Sequence changes in a minibinder against an Ehrlichia ruminantium integral membrane protein

The target was an integral membrane protein from Ehrlichia ruminantium.

Target sequence: MYNNIFLLIKLYDDKDSLPLSVRPYFESCINDVKHIQQKLNSRYEKFSYLIDVCKRTPDLYVGEELDYMLNQIECDIKKDEFSSLYICVENMRKALPNNLMLQEILLNIQYITCDLGYKVQECIYKLRVEQVESSSNKCVCF

Starting binder sequence: MSALAKFLVSLLVKAVRFYKKAEKKSGDDKLKAFFEKMRRKAVRMILRIIFNNDDDDDDKKKRKN

A model of the two together, with the target as the first chain:
Amino acid sequence: MYNNIFLLIKLYDDKDSLPLSVRPYFESCINDVKHIQQKLNSRYEKFSYLIDVCKRTPDLYVGEELDYMLNQIECDIKKDEFSSLYICVENMRKALPNNLMLQEILLNIQYITCDLGYKVQECIYKLRVEQVESSSNKCVCF
Amino acid sequence: MSALAKFLVSLLVKAVRFYKKAEKKSGDDKLKAFFEKMRRKAVRMILRIIFNNDDDDDDKKKRKN
Repeated sequence: MYNNIFLLIKLYDDKDSLPLSVRPYFESCINDVKHIQQKLNSRYEKFSYLIDVCKRTPDLYVGEELDYMLNQIECDIKKDEFSSLYICVENMRKALPNNLMLQEILLNIQYITCDLGYKVQECIYKLRVEQVESSSNKCVCF
Repeated sequence: MSALAKFLVSLLVKAVRFYKKAEKKSGDDKLKAFFEKMRRKAVRMILRIIFNNDDDDDDKKKRKN
């Protein structure tokens, strides 16, 4: 699992480092981070699988059906999952402004989650490029 | 992805290849249109198996609360 999430879990196990008023909120944020990262990883695996299928199947053209699906997933990444994580992390940063180690860990979690979202977007771009090339000629690429 | 889902995708990929080849061999525009329709259906099924059902059902944050 990711080192930064593991460090947050370790900080949670050290109850003396967290005020009582923040502990339930901290636990909720850890669960939200796990769910968002699991969903992003699942999407990355599914896109990687589809890219693999497209490379092995030169005649596979997914066209308009792919565009519809990609638009839905891009909306989800931009609005729901990334915004929910950002709000959760910001609320924890505001609740514990003087804990510099926690602040650094929370910023790194935001960075890692944005990087996962970027990797999914990169897969979407690759699929779109391969679809255009496949529709134009008989290349092995898609 | 489950092993069953991957197996179903592999079958649908074979169907896509078959319909594409049949489309190329058809000398009749009506027959070409039929095979194109069947190929597009198979592609939709592939994408649904990979993405739509699992992701929509896995929006667990909203449904569990």

All structures and shifts in binding were computed, not measured.

1. The first step made Lys6Met + Arg39Phe in the binder. Lys6, in helix 1, lay against target Tyr49, while Arg39, in helix 2, only grazed target Tyr61. With both changes present, the binder's hold was predicted to loosen greatly. The variant could not be placed reliably on the target, and neither change could be blamed alone. The starting design remained the incumbent, the best design so far.

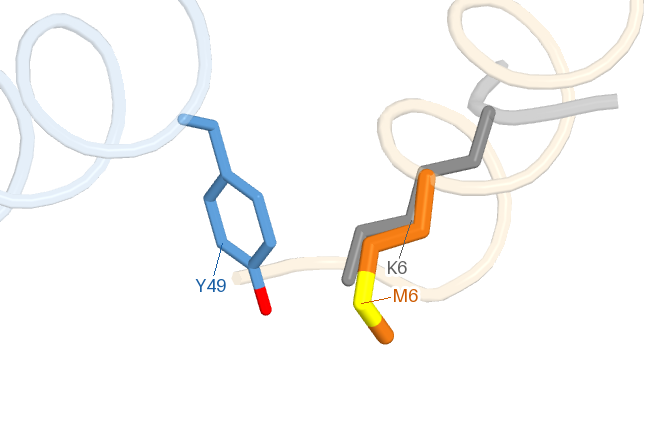
Lys6Met beside target Tyr49, with the old side chain in gray, the new one in orange and the target in blue. Here and below, any dashes link polar atoms that lie close in one sampled model; a bond that most other predictions lack is treated as absent in the text.

2. Lys6Ile + Val13His + Arg44Tyr + Phe51Val altered helices 1 and 2. Lys6 and Val13 touched target Tyr49 and Thr57, respectively, Arg44 formed a salt bridge with target Glu65, and Phe51 rested on target Lys46, Phe47, Leu50, Met69 and Ile73. The prediction classed this mutant as strongly affinity-reducing. No dependable binding mode emerged; losing an ion pair and a broad aromatic contact together may have contributed.

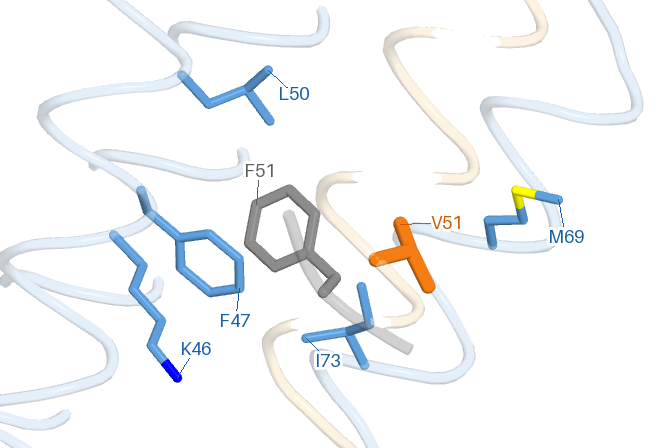
Phe51Val with target Lys46, Phe47, Leu50, Met69 and Ile73.

3. Leu47Lys replaced a helix 2 residue nestled among target Leu50, Glu65, Leu66 and Met69. If this change was made, binding was expected to be poorer. The new contacts were uncertain, but a charged amine probably suited this largely hydrophobic patch badly, despite the nearby glutamate.

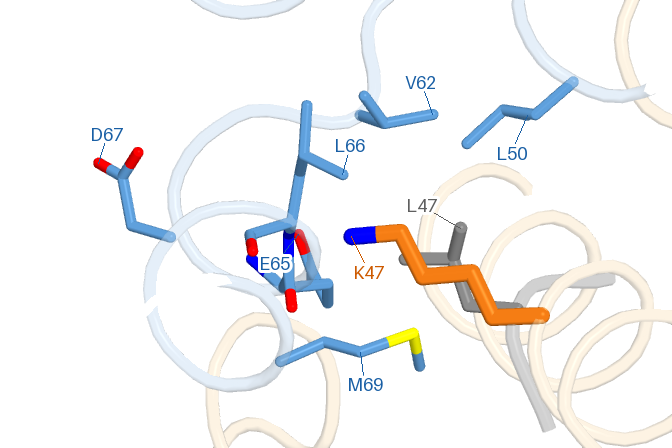
Leu47Lys overlaid on the incumbent's pose, near target Leu50, Glu65, Leu66 and Met69.

4. Arg39Ala shortened the side chain that brushed target Tyr61. Once it was introduced, the design became a far weaker binder in the prediction, with no well-defined position on the target. The arginine's marginal contact did not explain so large an effect.

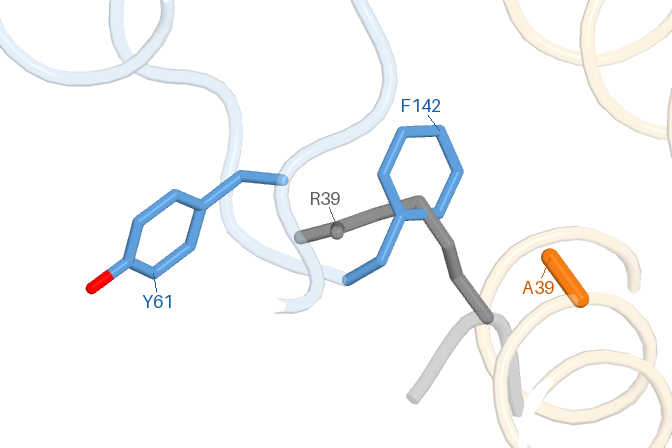
Arg39Ala with target Tyr61 and Phe142.

5. Phe51Trp enlarged the helix 2 ring that sat on the target patch around Phe47, Leu50 and Met69. With tryptophan present, the modelled hold loosened. Its placement was unresolved, although the bulkier indole may have fitted this surface less well than a phenyl ring.

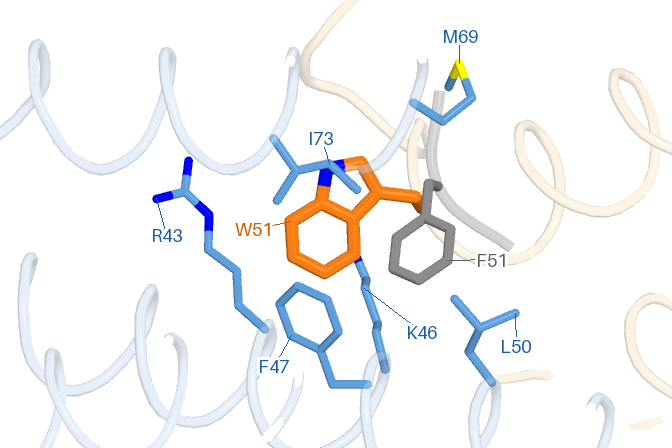
Phe51Trp with target Arg43, Lys46, Phe47, Leu50, Met69 and Ile73.

6. Val13Leu lengthened the helix 1 side chain that met target Thr57. If leucine was substituted, binding was predicted to be poorer. No trustworthy complex was obtained. Since both residues are hydrophobic, the difference probably lay in shape, as leucine branches farther from the backbone.

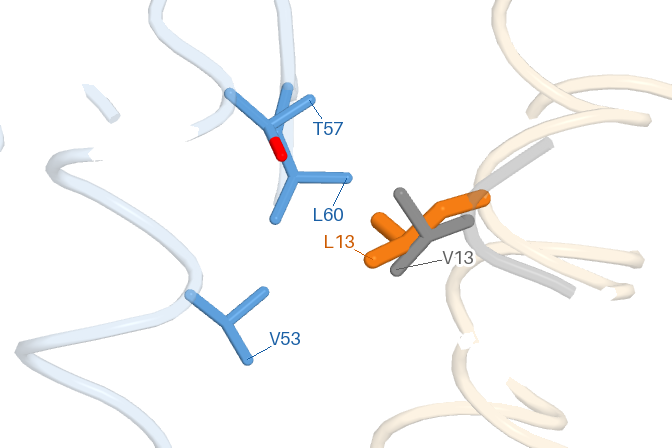
Val13Leu with target Val53, Thr57 and Leu60.

7. Leu47Ala + Asp58Ile trimmed the leucine facing target Leu50, Glu65, Leu66 and Met69, and replaced a helix 3 aspartate that had no lasting target contact. The mutant's computed classification was affinity-reducing. Its binding geometry was uncertain. Lost hydrophobic packing at binder position 47 was a plausible cause, though the changes were not separated.

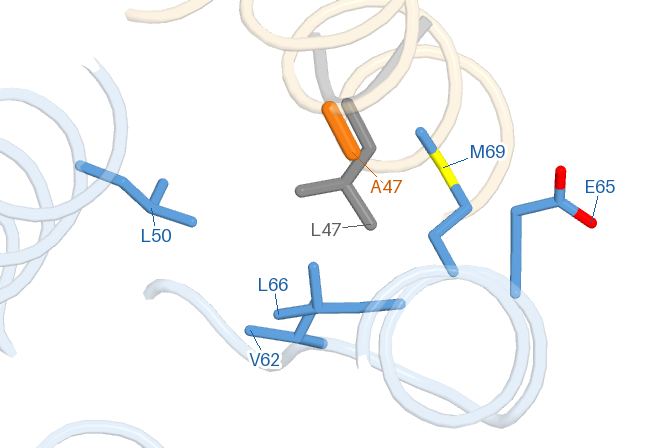
Leu47Ala with target Leu50, Val62, Glu65, Leu66 and Met69.

8. Val43Ser placed a small polar residue in helix 2, where valine had leaned on target Val62 and Glu65. Once it was introduced, the design was predicted to bind more tightly, and it became the incumbent. Ser43 lay against target Leu60 and Tyr61 and formed a hydrogen bond with the latter's backbone. The binder also shifted: its Val16 reached target Thr57 and Asp59, its Arg39 gained a hydrogen bond to the backbone of target Asp59, and its Arg40 lost a salt bridge with target Glu64. Serine's size and hydroxyl probably let the helix settle against the exposed backbone of this target loop.

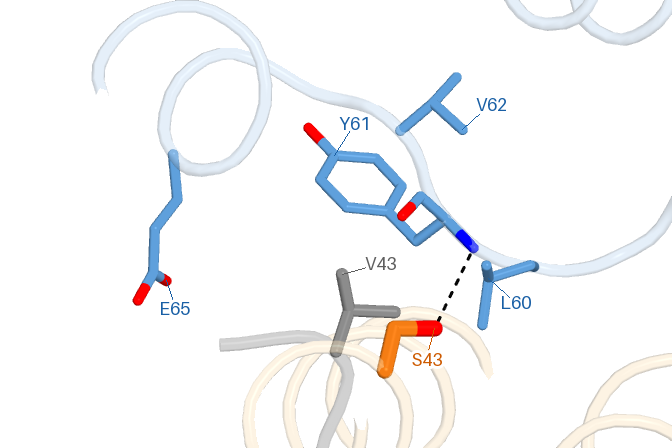
Val43Ser with target Leu60, Tyr61, Val62 and Glu65.

9. Lys20Ala + Arg40Ser + Asp55Phe + Asp56Asn was made with Ser43 retained. Lys20, in helix 1, touched target Asp59, and Arg40, in helix 2, packed against and hydrogen-bonded to target Tyr61. The binder's loop residue Asp55 had no stable partner, while Asp56, in helix 3, skimmed target Ser42 and Lys46. With these changes present, the hold was expected to loosen sharply. No reliable arrangement was found, possibly because the shorter residues at positions 20 and 40 no longer supported the target loop.

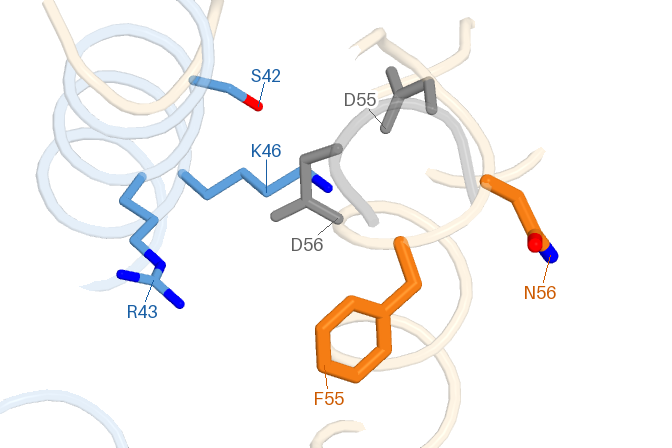
Asp56Asn and Asp55Phe overlaid on the incumbent's pose, near target Ser42, Arg43 and Lys46.

10. Arg39Glu reversed the charge of the residue that now lay along target Asp59 and hydrogen-bonded to its backbone. The mutant was predicted to be strongly affinity-reducing, and its contacts could not be assigned. Glutamate cannot donate such a bond and might be repelled by the aspartate. Repulsion was unlikely to be the whole explanation, however, since alanine had also fared badly, even before that bond appeared.

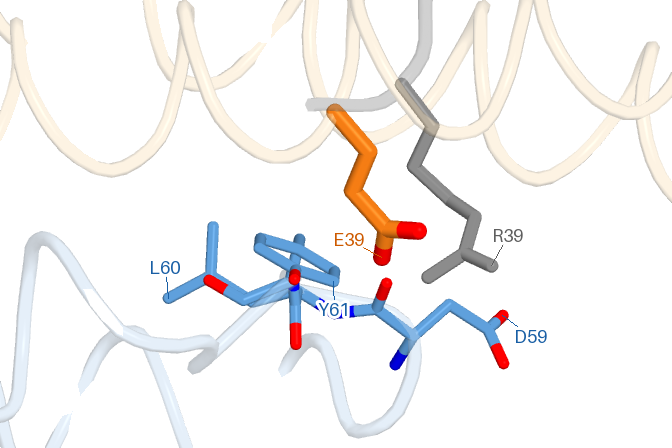
Arg39Glu overlaid on the incumbent's pose, near target Asp59, Leu60 and Tyr61.

11. Arg39Gln + Lys62Ser exchanged the same partner of target Asp59 for a neutral amide and replaced a helix 3 lysine lacking steady contacts. If both changes were made, predicted binding was much poorer. The complex was ill-defined. Given the single changes at position 39, glutamine probably lacked the necessary reach or charge, though Lys62Ser could have contributed.

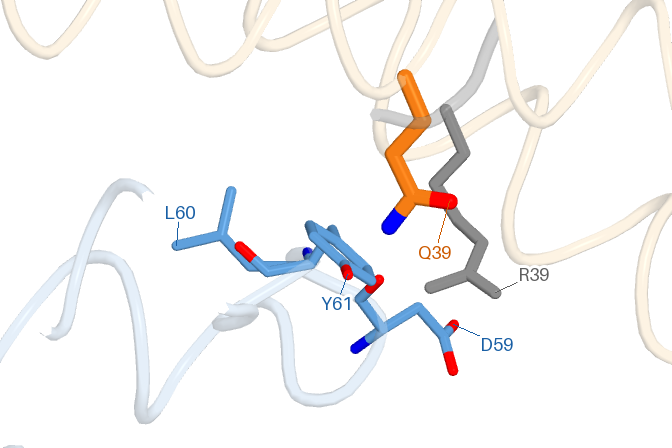
Arg39Gln overlaid on the incumbent's pose, near target Asp59, Leu60 and Tyr61.

12. Lys20Tyr + Arg39Tyr + Leu47Ile + Lys62Ile came next. Lys20 and Arg39 both met target Asp59, Leu47 touched target Leu50 and Leu66, and Lys62 had no persistent partner. Once these were introduced, the design became a much weaker binder by computation. It lacked a credible pose; removal of Arg39 was again a likely factor, but was not isolated.

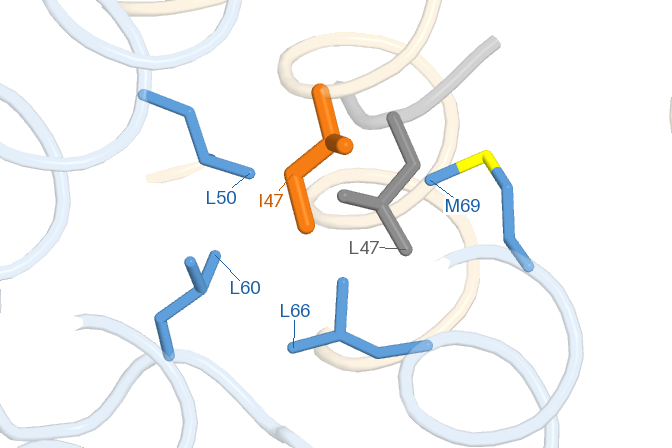
Leu47Ile overlaid on the incumbent's pose, near target Leu50, Leu60, Leu66 and Met69.

13. Arg40Glu + Arg44Asn replaced helix 2 arginines that made, respectively, a hydrogen bond to target Tyr61 and a salt bridge with target Glu65. With this pair present, the predicted hold slackened greatly. The new contacts were unresolved, but making this face of the helix more negative probably disfavored its approach to an acidic stretch of the target.

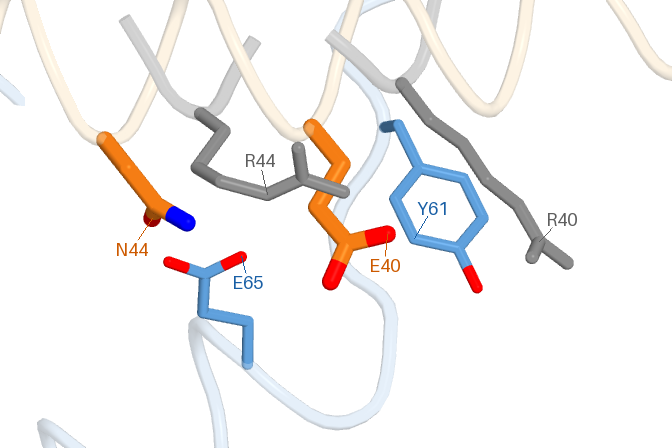
Arg40Glu + Arg44Asn overlaid on the incumbent's pose, near target Tyr61 and Glu65.

14. Lys6Val put a short, branched residue where lysine had rested on target Tyr49. The computed classification was strongly affinity-reducing, and no clear binding mode remained. Methionine and isoleucine had also appeared here in unfavorable combinations, so lysine's charge, together with its flexible chain, may have mattered more than hydrophobicity.

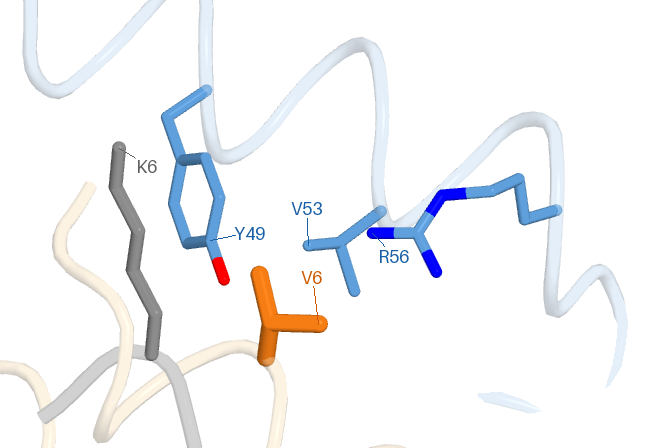
Lys6Val overlaid on the incumbent's pose, near target Tyr49, Val53 and Arg56.

15. Leu47Ser altered the residue packed against target Leu50 and Leu66. If serine was placed here, binding was expected to be far poorer. The variant's position was uncertain, but, as with lysine and alanine, the result suggested that these target leucines needed a substantial nonpolar partner.

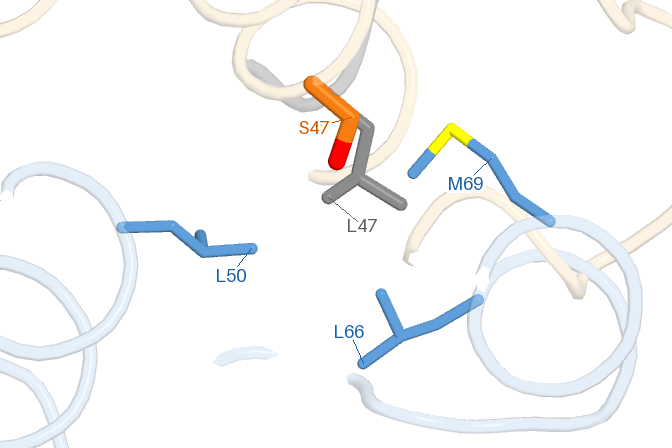
Leu47Ser overlaid on the incumbent's pose, near target Leu50, Leu66 and Met69.

16. Leu8Ile + Lys25Glu changed helix 1 residues that had no steady contact with the target. Once they were introduced, the design was predicted to be a tighter binder, and both passed into the new incumbent. Neither new residue engaged the target consistently, so the contacts did not explain the gain.

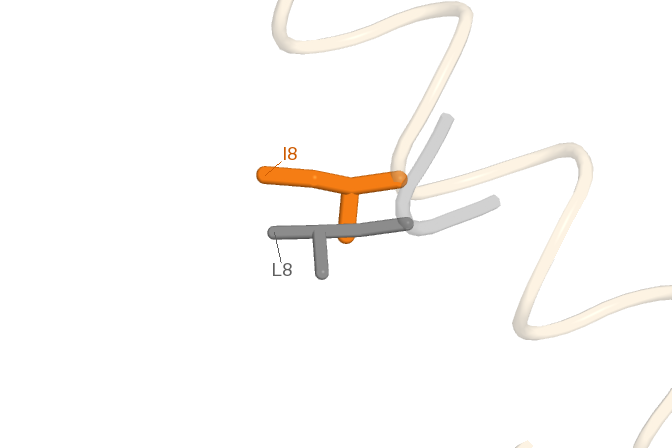
Leu8Ile, with no target residue near enough to be drawn.

17. Val13Met + Phe18Tyr + Ala22Lys + Asp55Glu followed. Val13 touched target Thr57, its helix 1 neighbors Phe18 and Ala22 had no stable target partners, and Asp55 by now formed a salt bridge with target Lys46. With all four changes present, the modelled hold tightened, and the set was carried forward. Met13 reached target Val53 and Arg56, while the other new residues made no lasting contact. Target Lys46 lost its salt bridges to binder positions 55 and 56, and binder Lys6 left target Tyr49. Unbranched methionine may have followed the target helix better than leucine had, although its contribution was not isolated.

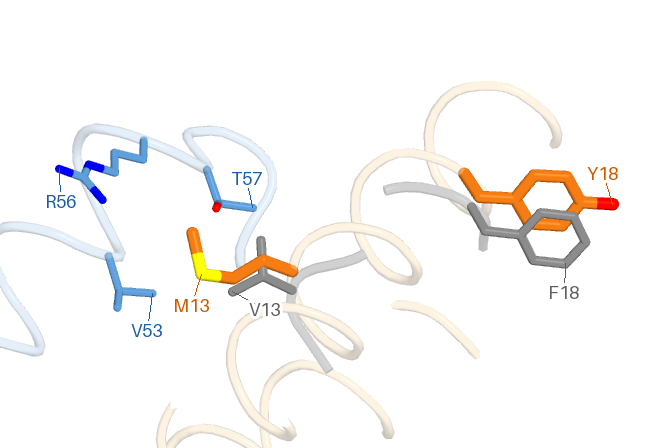
Val13Met and Phe18Tyr with target Val53, Arg56 and Thr57.

18. Ser43Met + Arg44Lys replaced the serine bonded to the backbone of target Tyr61 and the arginine paired with target Glu65. The prediction classed the mutant as strongly affinity-reducing, with no dependable placement. Methionine lacks a hydroxyl and may have crowded the target loop, while lysine might have kept the charge without reproducing arginine's geometry.

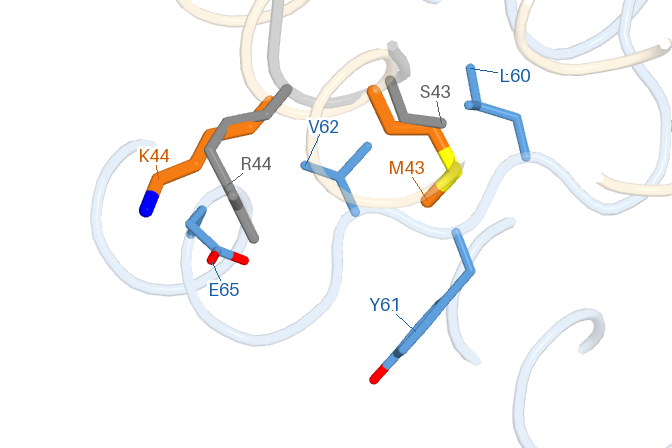
Ser43Met + Arg44Lys with target Leu60, Tyr61, Val62 and Glu65.

19. Glu36Lys reversed the charge of a helix 2 residue with no regular target contact. If this change was made, binding was predicted to be better, and the variant became the incumbent. Lys36 lay against target Tyr61, binder Arg39 gained contact with that tyrosine, and binder Lys6 returned to target Tyr49. Lysine's long chain probably suited the aromatic residue, and its charge may have complemented nearby target acids.

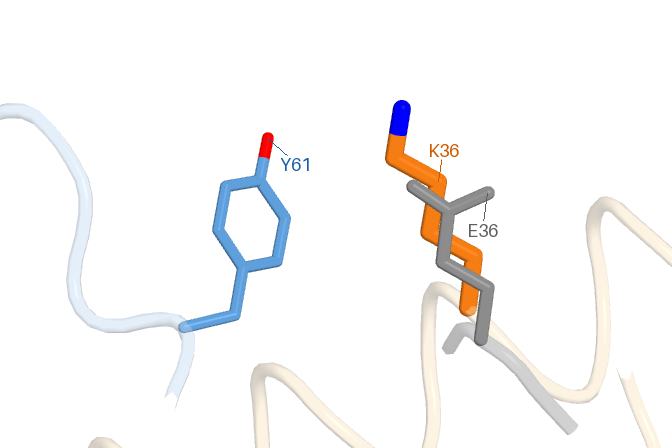
Glu36Lys with target Tyr61.

The best design was that of step 19, carrying Leu8Ile + Val13Met + Phe18Tyr + Ala22Lys + Lys25Glu + Glu36Lys + Val43Ser + Asp55Glu. It was predicted to bind far better than the starting design, and its interface was modelled with confidence.

Final binder sequence: MSALAKFIVSLLMKAVRYYKKKEKESGDDKLKAFFKKMRRKASRMILRIIFNNDEDDDDKKKRKN

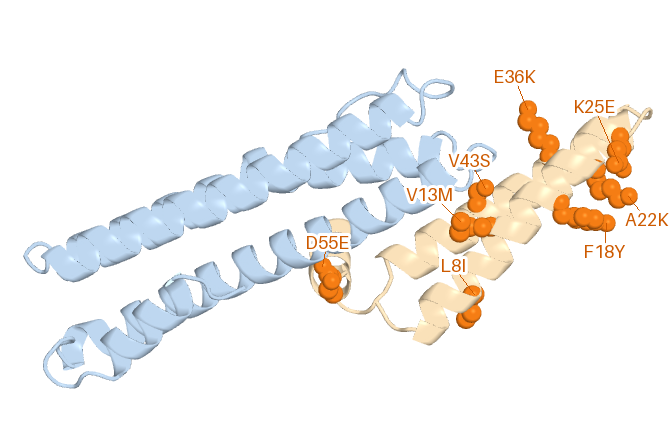
The whole final complex, with the target in pale blue, the binder in pale orange and the side chains that differ from the start as orange spheres.

The predictions favored a binder that combined hydrophobic packing on the target's helices with hydrogen bonds to the loop between them. Binder Leu47, Ile50 and Phe51 covered the patch around target Phe47, Leu50, Leu66 and Met69, with leucine preferred at 47 and phenylalanine at 51. In helix 1, binder Lys6 and Val9 joined Met1 on target Tyr49, and flexible Met13 spanned target Val53, Arg56 and Thr57. Binder Arg17 hydrogen-bonded to the backbone of target Arg56, while binder Val16 and Lys20 rested against the loop.

Along helix 2, the predictions favored a small hydroxyl-bearing residue at 43 for the backbone of target Tyr61, surrounded by long basic side chains: Arg39 for target Asp59, Lys36 and Arg40 for target Tyr61, and Arg44 for target Glu65. The evidence for binder positions 20, 40 and 44, as for Met13, came only from combined changes. The predictions argued most directly against replacing Arg39, shortening Lys6 to valine, putting a polar or charged residue at 47, enlarging Phe51 to tryptophan, or placing leucine at 13.